A Helical Minibinder Against an XRE Family Regulator

A tyrosine, able both to pack and to hydrogen-bond, stood beside a patch of phenylalanine, methionine and isoleucine side chains on the target, an XRE family transcriptional regulator from Campylobacterota.

The target sequence was: MKSLSLVKDEDINNFYKLVSQNVKRIRNEKNKPQLDLVLEMGLKSTAFYSRCENFKDNHHFNMEHIFKIAIILNVDIKDFFQGIEIKDNSKELS

The starting binder was: DEDEEDEELDLYDLYDTPEGNQAFARRFQELVQAGDEEGLDRLIARLIRRIIRRMALRAAEAAQ

Predicted starting complex, target first:
Amino acid sequence: MKSLSLVKDEDINNFYKLVSQNVKRIRNEKNKPQLDLVLEMGLKSTAFYSRCENFKDNHHFNMEHIFKIAIILNVDIKDFFQGIEIKDNSKELS
Amino acid sequence: DEDEEDEELDLYDLYDTPEGNQAFARRFQELVQAGDEEGLDRLIARLIRRIIRRMALRAAEAAQ
């Protein structure tokens, strides 16, 4: 096992980038417009949502946003963490 | 400073702050690296409980 100190700031950014990618993928699979999510989440701005969904300038959803999106899209919140298992963390092919 | 438990204050401020988002992501990735699926389930369950509690508190405040 790698030590806990091996989780770097870059890995943290990649975590939330993957979350944003999963939100976008799943929202599109459900044919859900961003505006509908913005209204149902109680957000004030579609621009804010779009910035988070596209990870623009490292903007990302917080966990409350992700929870609400999961409920609105009727999916398991874990679906947004898909791919974060991070096999590129040296899962010991070396 | 403790209208809420320290635990809830950390979660509320932390996941709505850069530090909180980093701490959650770091812990999640650490559990993935360890292959600890039960730990991941517990982490997510704790997060959900705290989010639900915070939403309920906000709803109670708005109803006043």

All structures and changes in binding were predicted, not measured. The binder's second helix lay against target Phe15 and Tyr16, and its third against target Met63, Phe67 and Phe81. Each variant was made from, and compared with, the best design so far, termed the template.

D16V+Q29L was predicted to be strongly affinity-enhancing and became the template. Binder Leu29 gave up glutamine's hydrogen bond to the target Asp11 backbone, kept its packing and added target Ile86. Binder Val16 removed a negative charge near target Glu64. Either change could have suited its surroundings better.

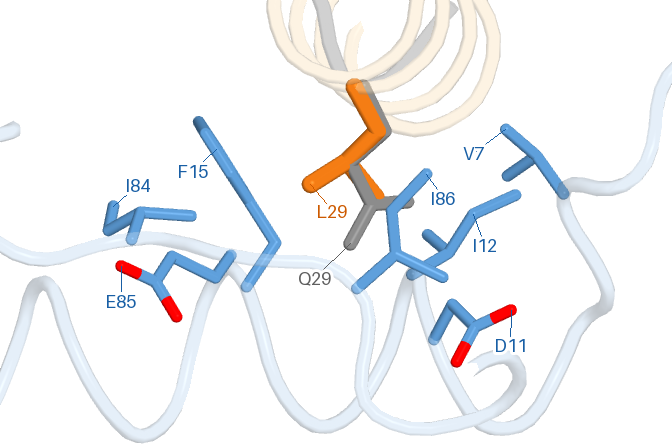
Q29L is shown near target Val7, Phe15 and Ile86, with the old side chain gray, the new orange and target residues blue. The close-ups each come from a single predicted structure, whose polar contacts are dashed; the discussion ignores those that don't recur across predictions.

E4W+L29M+E30T was modelled as a worse binder. Binder Met29 left target Asp11 and reached target Ile84 and Glu85, perhaps fitting less snugly than branched leucine. The other two positions made little or no contact.

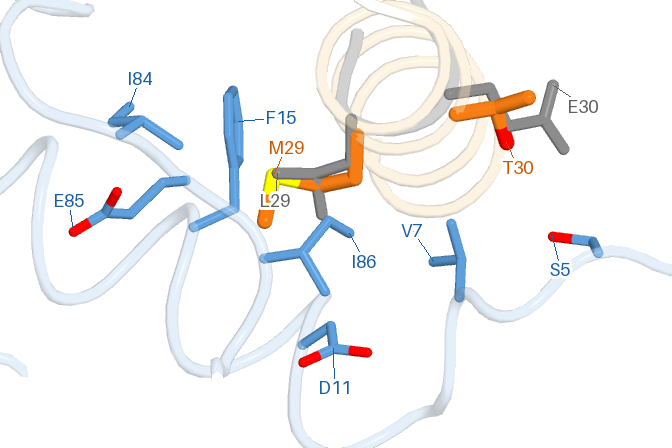
L29M+E30T is shown near target Ser5, Val7 and Phe15.

The Y15K+I51Y+R58N variant showed poorer predicted binding. Binder positions 15 and 58 lost, respectively, their packing and salt bridge with target Glu64. Binder Tyr51 hydrogen-bonded to that residue's backbone, but the binder shifted and its Ile52 left target Phe67.

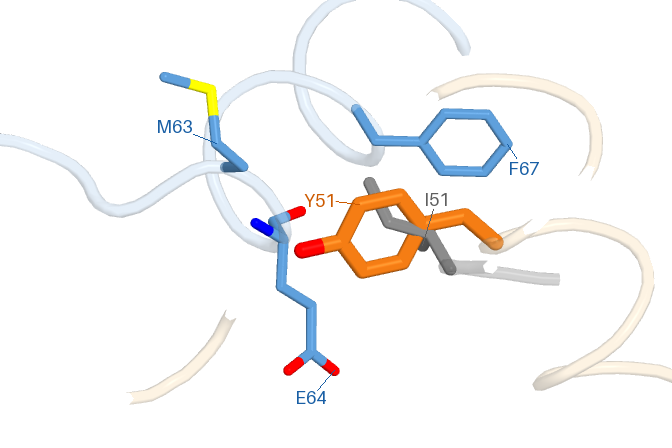
I51Y is shown with target Met63, Glu64 and Phe67.

A25K+Q33H+I51T was computed to be strongly affinity-reducing. No reliable complex emerged, leaving the cause uncertain. Binder Ala25 had nestled against target Ile12, Phe15 and Tyr16, where a long, charged lysine plausibly could not fit.

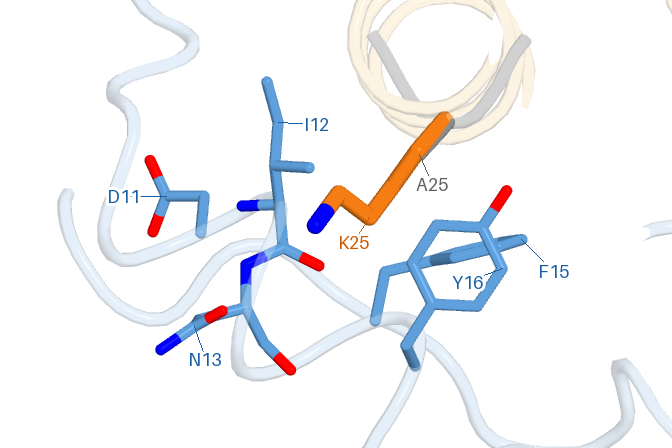
A25K is overlaid on the template's pose near target Ile12, Phe15 and Tyr16.

Y15A+N21S+Q22D+I51V was expected to be a better binder and became the template. Binder Ala15 replaced tyrosine's packing with main-chain hydrogen bonds to the backbone of target Met63 and Glu64, suggesting that a small residue let the loop approach. Binder Asp22 exchanged packing on target Ile12 for backbone and side-chain hydrogen bonds to target Tyr16. Binder Ser21 kept its backbone bond to that tyrosine, and binder Val51 preserved isoleucine's contacts.

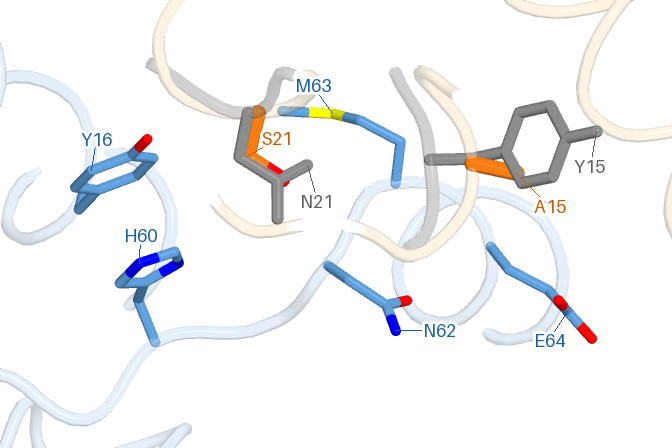
Y15A+N21S is shown with target Tyr16, Met63 and Glu64.

The S21T+D41Q+I44W variant showed poorer modelled binding. Binder Thr21 lost the backbone bond to target Tyr16, and binder Gln41 reduced a salt bridge with target Lys78 to a hydrogen bond. Binder Trp44 reached target Ile77 and Phe81, but packing elsewhere along its helix was lost, possibly through crowding.

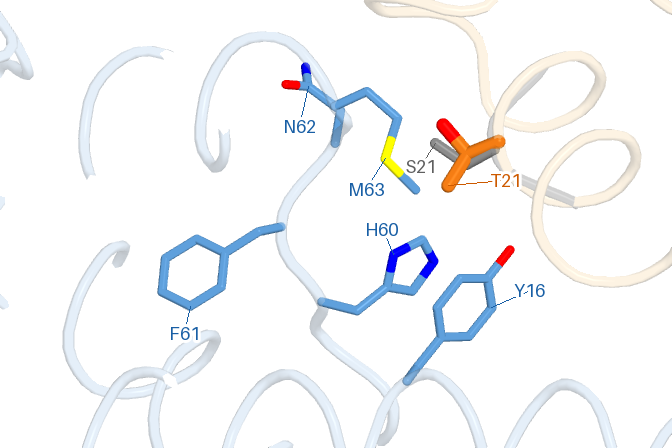
S21T is shown near target Tyr16 and His60.

E8L+L14V+R54S was predicted to be affinity-enhancing and was carried forward. None of these positions made appreciable contact, so the benefit may have been indirect. Elsewhere, binder Ser21 gained a side-chain hydrogen bond to target Tyr16 as packing on that ring receded, and binder Leu47 reached target Phe81.

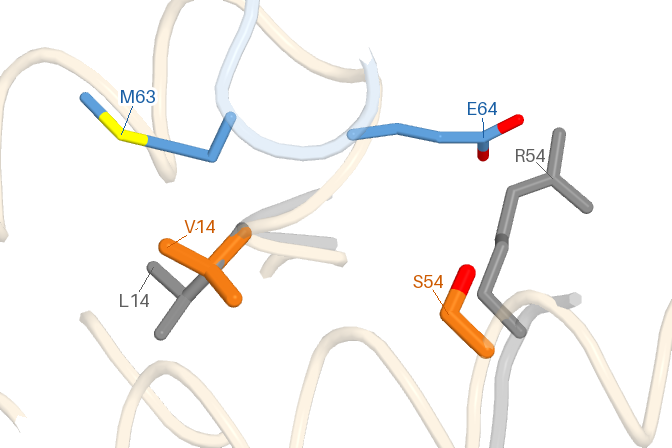
L14V+R54S is shown with target Met63 and Glu64.

E5Q+S21Q+R26L+L47I was modelled as a much worse binder. Binder Gln21 lost serine's side-chain bond to target Tyr16, bonding to target His60 instead. Binder Leu26 lost arginine's salt bridge to target Asp9 and bond to the target Val7 backbone, while binder Ile47 no longer reached target Phe81. The variant could not separate these losses.

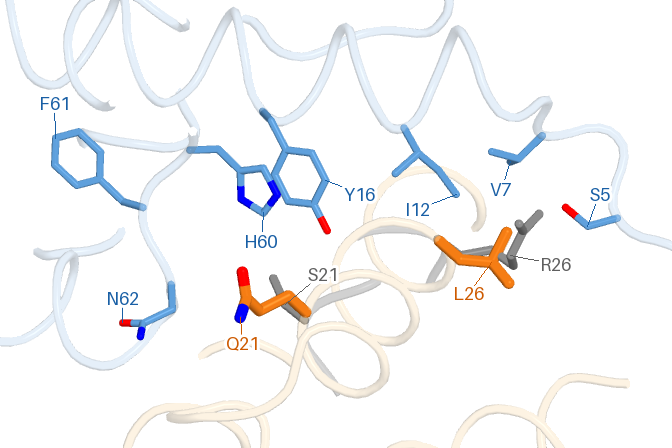
S21Q+R26L is shown with target Val7, Tyr16 and His60.

The F24R+L29M+E30M+I44V variant showed far poorer predicted binding and could not be placed reliably. Binder Phe24 had rested among target Phe15, Met63 and Phe81, and burying a charge there was a likely liability.

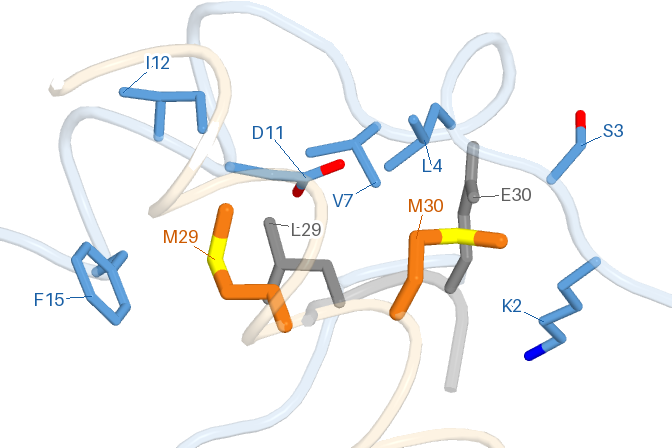
L29M+E30M is shown near target Val7, Ile12 and Phe15.

V16S+D22E+L29E was computed to be strongly affinity-reducing, again without a dependable structure. Binder Leu29 had touched target Val7, Asp11, Ile12, Phe15 and Ile86, a nonpolar setting with one acid that would presumably disfavor glutamate.

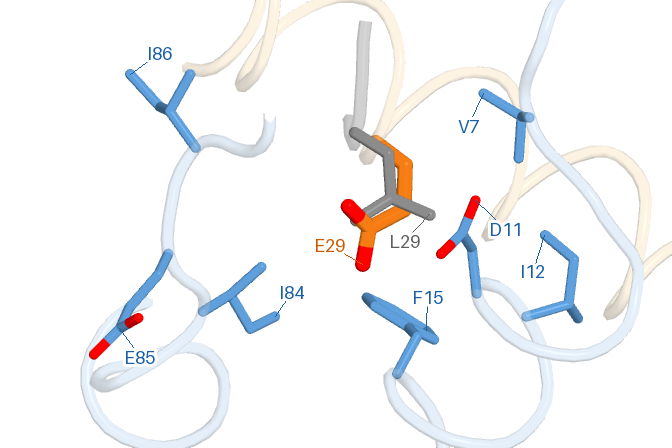
L29E is shown among target Val7, Asp11, Phe15 and Ile86.

R49P+L57R was expected to be roughly neutral, and the template was retained. Neither position engaged the target before or after. Binder Val32 and Leu47 lost some packing, but proline's tendency to break helices brought no evident penalty.

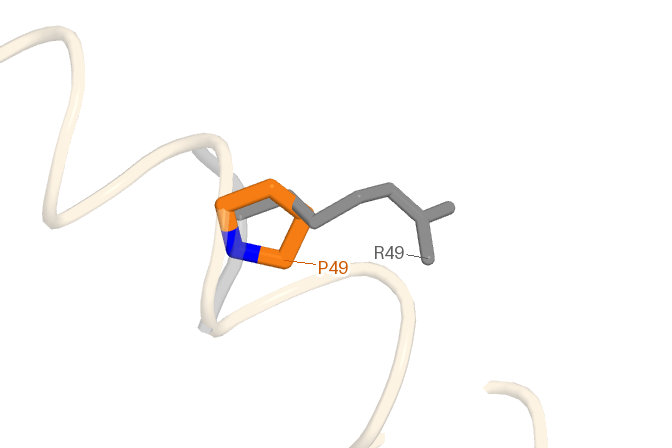
R49P is shown with no target residue close enough to draw.

The D22Y+F24Q+Q33Y+I48K variant showed far poorer modelled binding. Binder Tyr22 lost the bonds to target Tyr16, and binder Gln24 lost target Phe15 and Phe81. The binder shifted and the backbone bonds of its Ala15 disappeared. New contacts from binder Tyr33 and Lys48 apparently could not compensate.

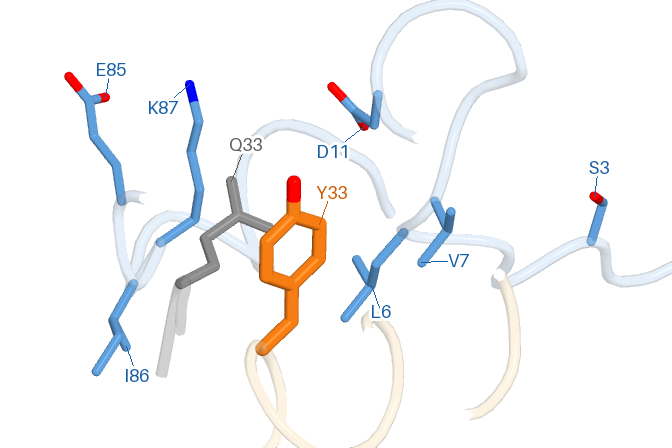
Q33Y is shown near target Leu6, Val7 and Lys87.

D1Y+R26F+L29M+V32L was predicted to be affinity-reducing. Binder Phe26 kept arginine's packing without its polar bonds. Binder Met29 touched only target Phe15 and Ile84, again suggesting that leucine filled this space better, although binder Leu32 gained some packing.

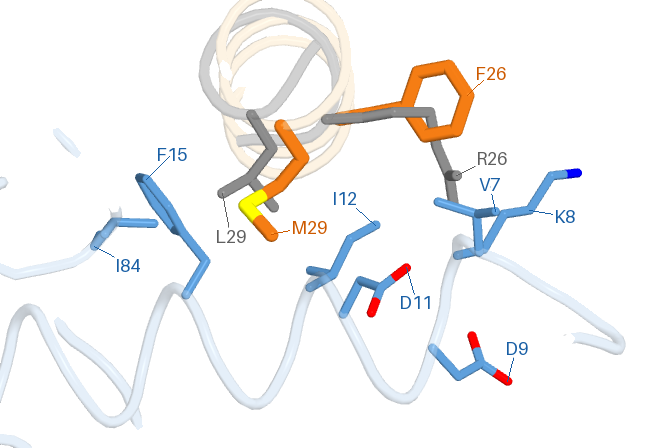
R26F+L29M is shown with target Val7, Asp9, Ile12 and Phe15.

E5A+Y12H was modelled as an essentially neutral change and was not adopted. Neither the old nor the new side chains made persistent contact with the target.

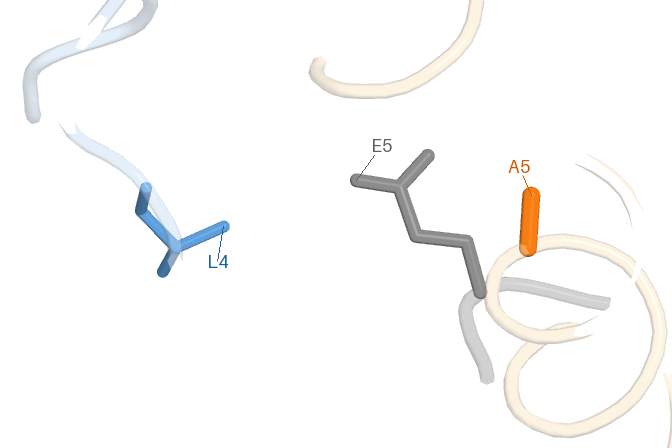
E5A is shown near target Leu4.

The A15Y+D22L+D41A variant showed far poorer computed binding. The binder lost its bonds to the backbone of target Met63 and Glu64, the aspartate's bonds to target Tyr16, and the salt bridge to target Lys78. Added packing on target Ile12 and Tyr16 seemed a poor exchange for these polar anchors.

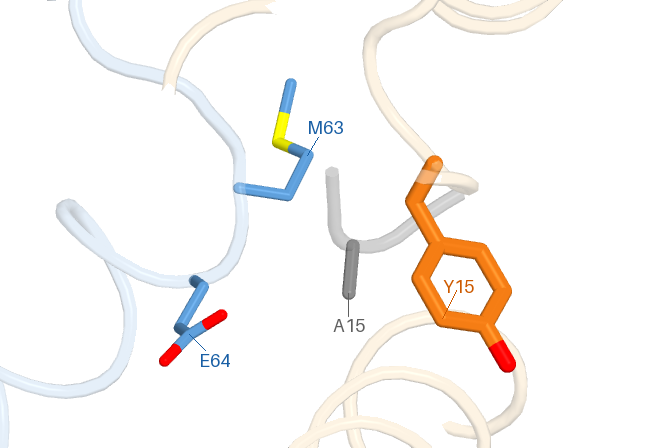
A15Y is shown beside target Met63 and Glu64.

D22L+E30L+R58K was predicted to be affinity-reducing. Binder Lys58 preserved the salt bridge to target Glu64, and binder Leu30 settled against target Val7. Binder Leu22 was the likelier cause, since it abandoned target Tyr16, while binder Ser21 lost its side-chain bond and binder Arg26 its salt bridge.

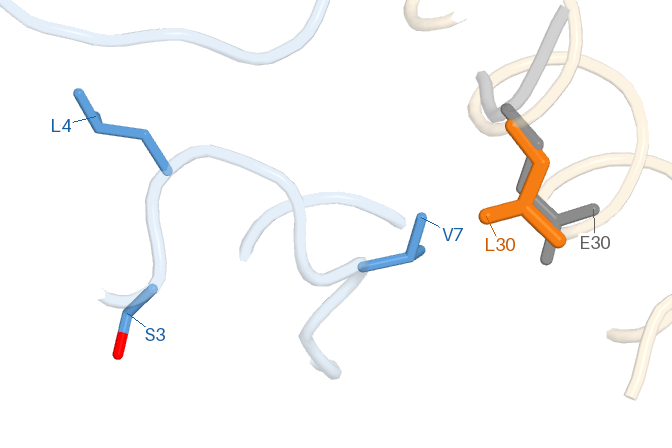
E30L is shown near target Ser3, Leu4 and Val7.

V16L+F24I+E30S+I52V was expected to be a much worse binder. Binder Ile24 kept target Met63 but lost both phenylalanines, suggesting that hydrophobicity without the ring's reach was insufficient. Binder Leu16 also left target Glu64, and binder Ala15 lost its bond to target Met63.

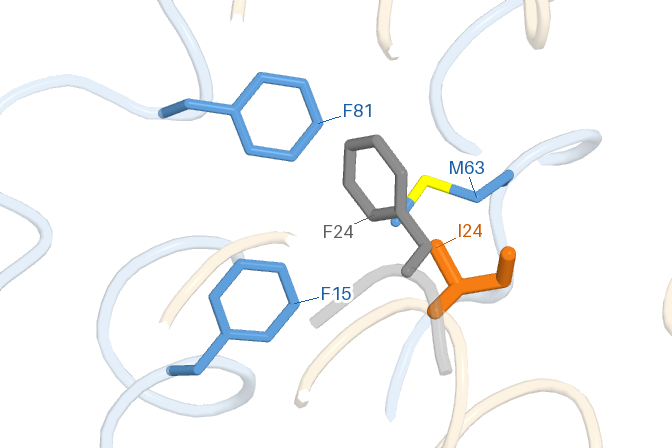
F24I is shown among target Phe15, Met63 and Phe81.

The E5A+V16T+S21N+A23L variant showed poorer predicted binding. Binder Asn21 traded serine's side-chain bond to target Tyr16 for one to the target Met63 backbone, and binder Leu29, Leu47 and Val51 lost some packing. Contacts at the other substituted positions were unchanged, hinting that serine fitted better.

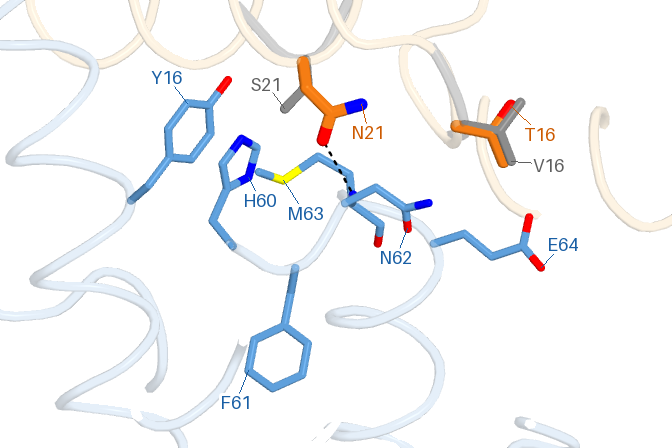
V16T+S21N is shown with target Tyr16, Asn62, Met63 and Glu64.

R26L+Q33F was computed to be about affinity-neutral, leaving the template in place. Binder Phe33 lay against target Leu6 and Ile86, as glutamine had. Binder Leu26 kept only packing on target Val7, so arginine's polar bonds were probably dispensable, unless the phenylalanine offset their loss.

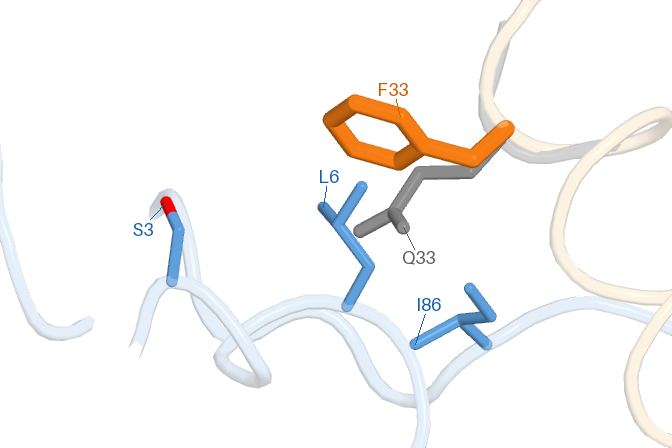
Q33F is shown near target Ser3, Leu6 and Ile86.

The best design overall carried E8L+L14V+Y15A+D16V+N21S+Q22D+Q29L+I51V+R54S and was predicted to bind far better than the starting binder.

Its sequence was: DEDEEDELLDLYDVAVTPEGSDAFARRFLELVQAGDEEGLDRLIARLIRRVIRSMALRAAEAAQ

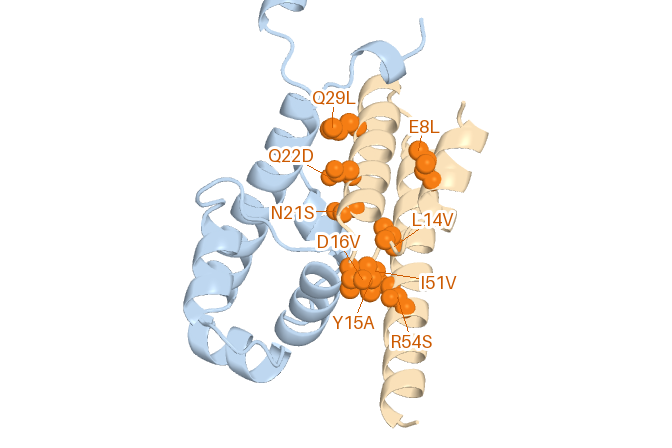
The final complex is shown with the target pale blue, the binder pale orange and the substituted side chains as orange spheres.

Because substitutions came in groups, preferences at single positions remained inferences. The predictions favored a nonpolar center on the binder: aromatic Phe24 against target Phe15, Met63 and Phe81, a small residue at 25, and leucine at 29. Binder Phe28, never varied, and the aliphatic face of the third helix completed this surface. Around it, they favored binder Ser21 and Asp22 for bonding to target Tyr16, binder Ala15 and Val16 against the target Met63–Glu64 segment, and an acid at binder 41 and a base at 58 opposite target Lys78 and Glu64. They disfavored variants that put charge at binder 24, 25 or 29, removed the ring at 24, placed methionine at 29, or enlarged the side chains at 15, 21 or 22.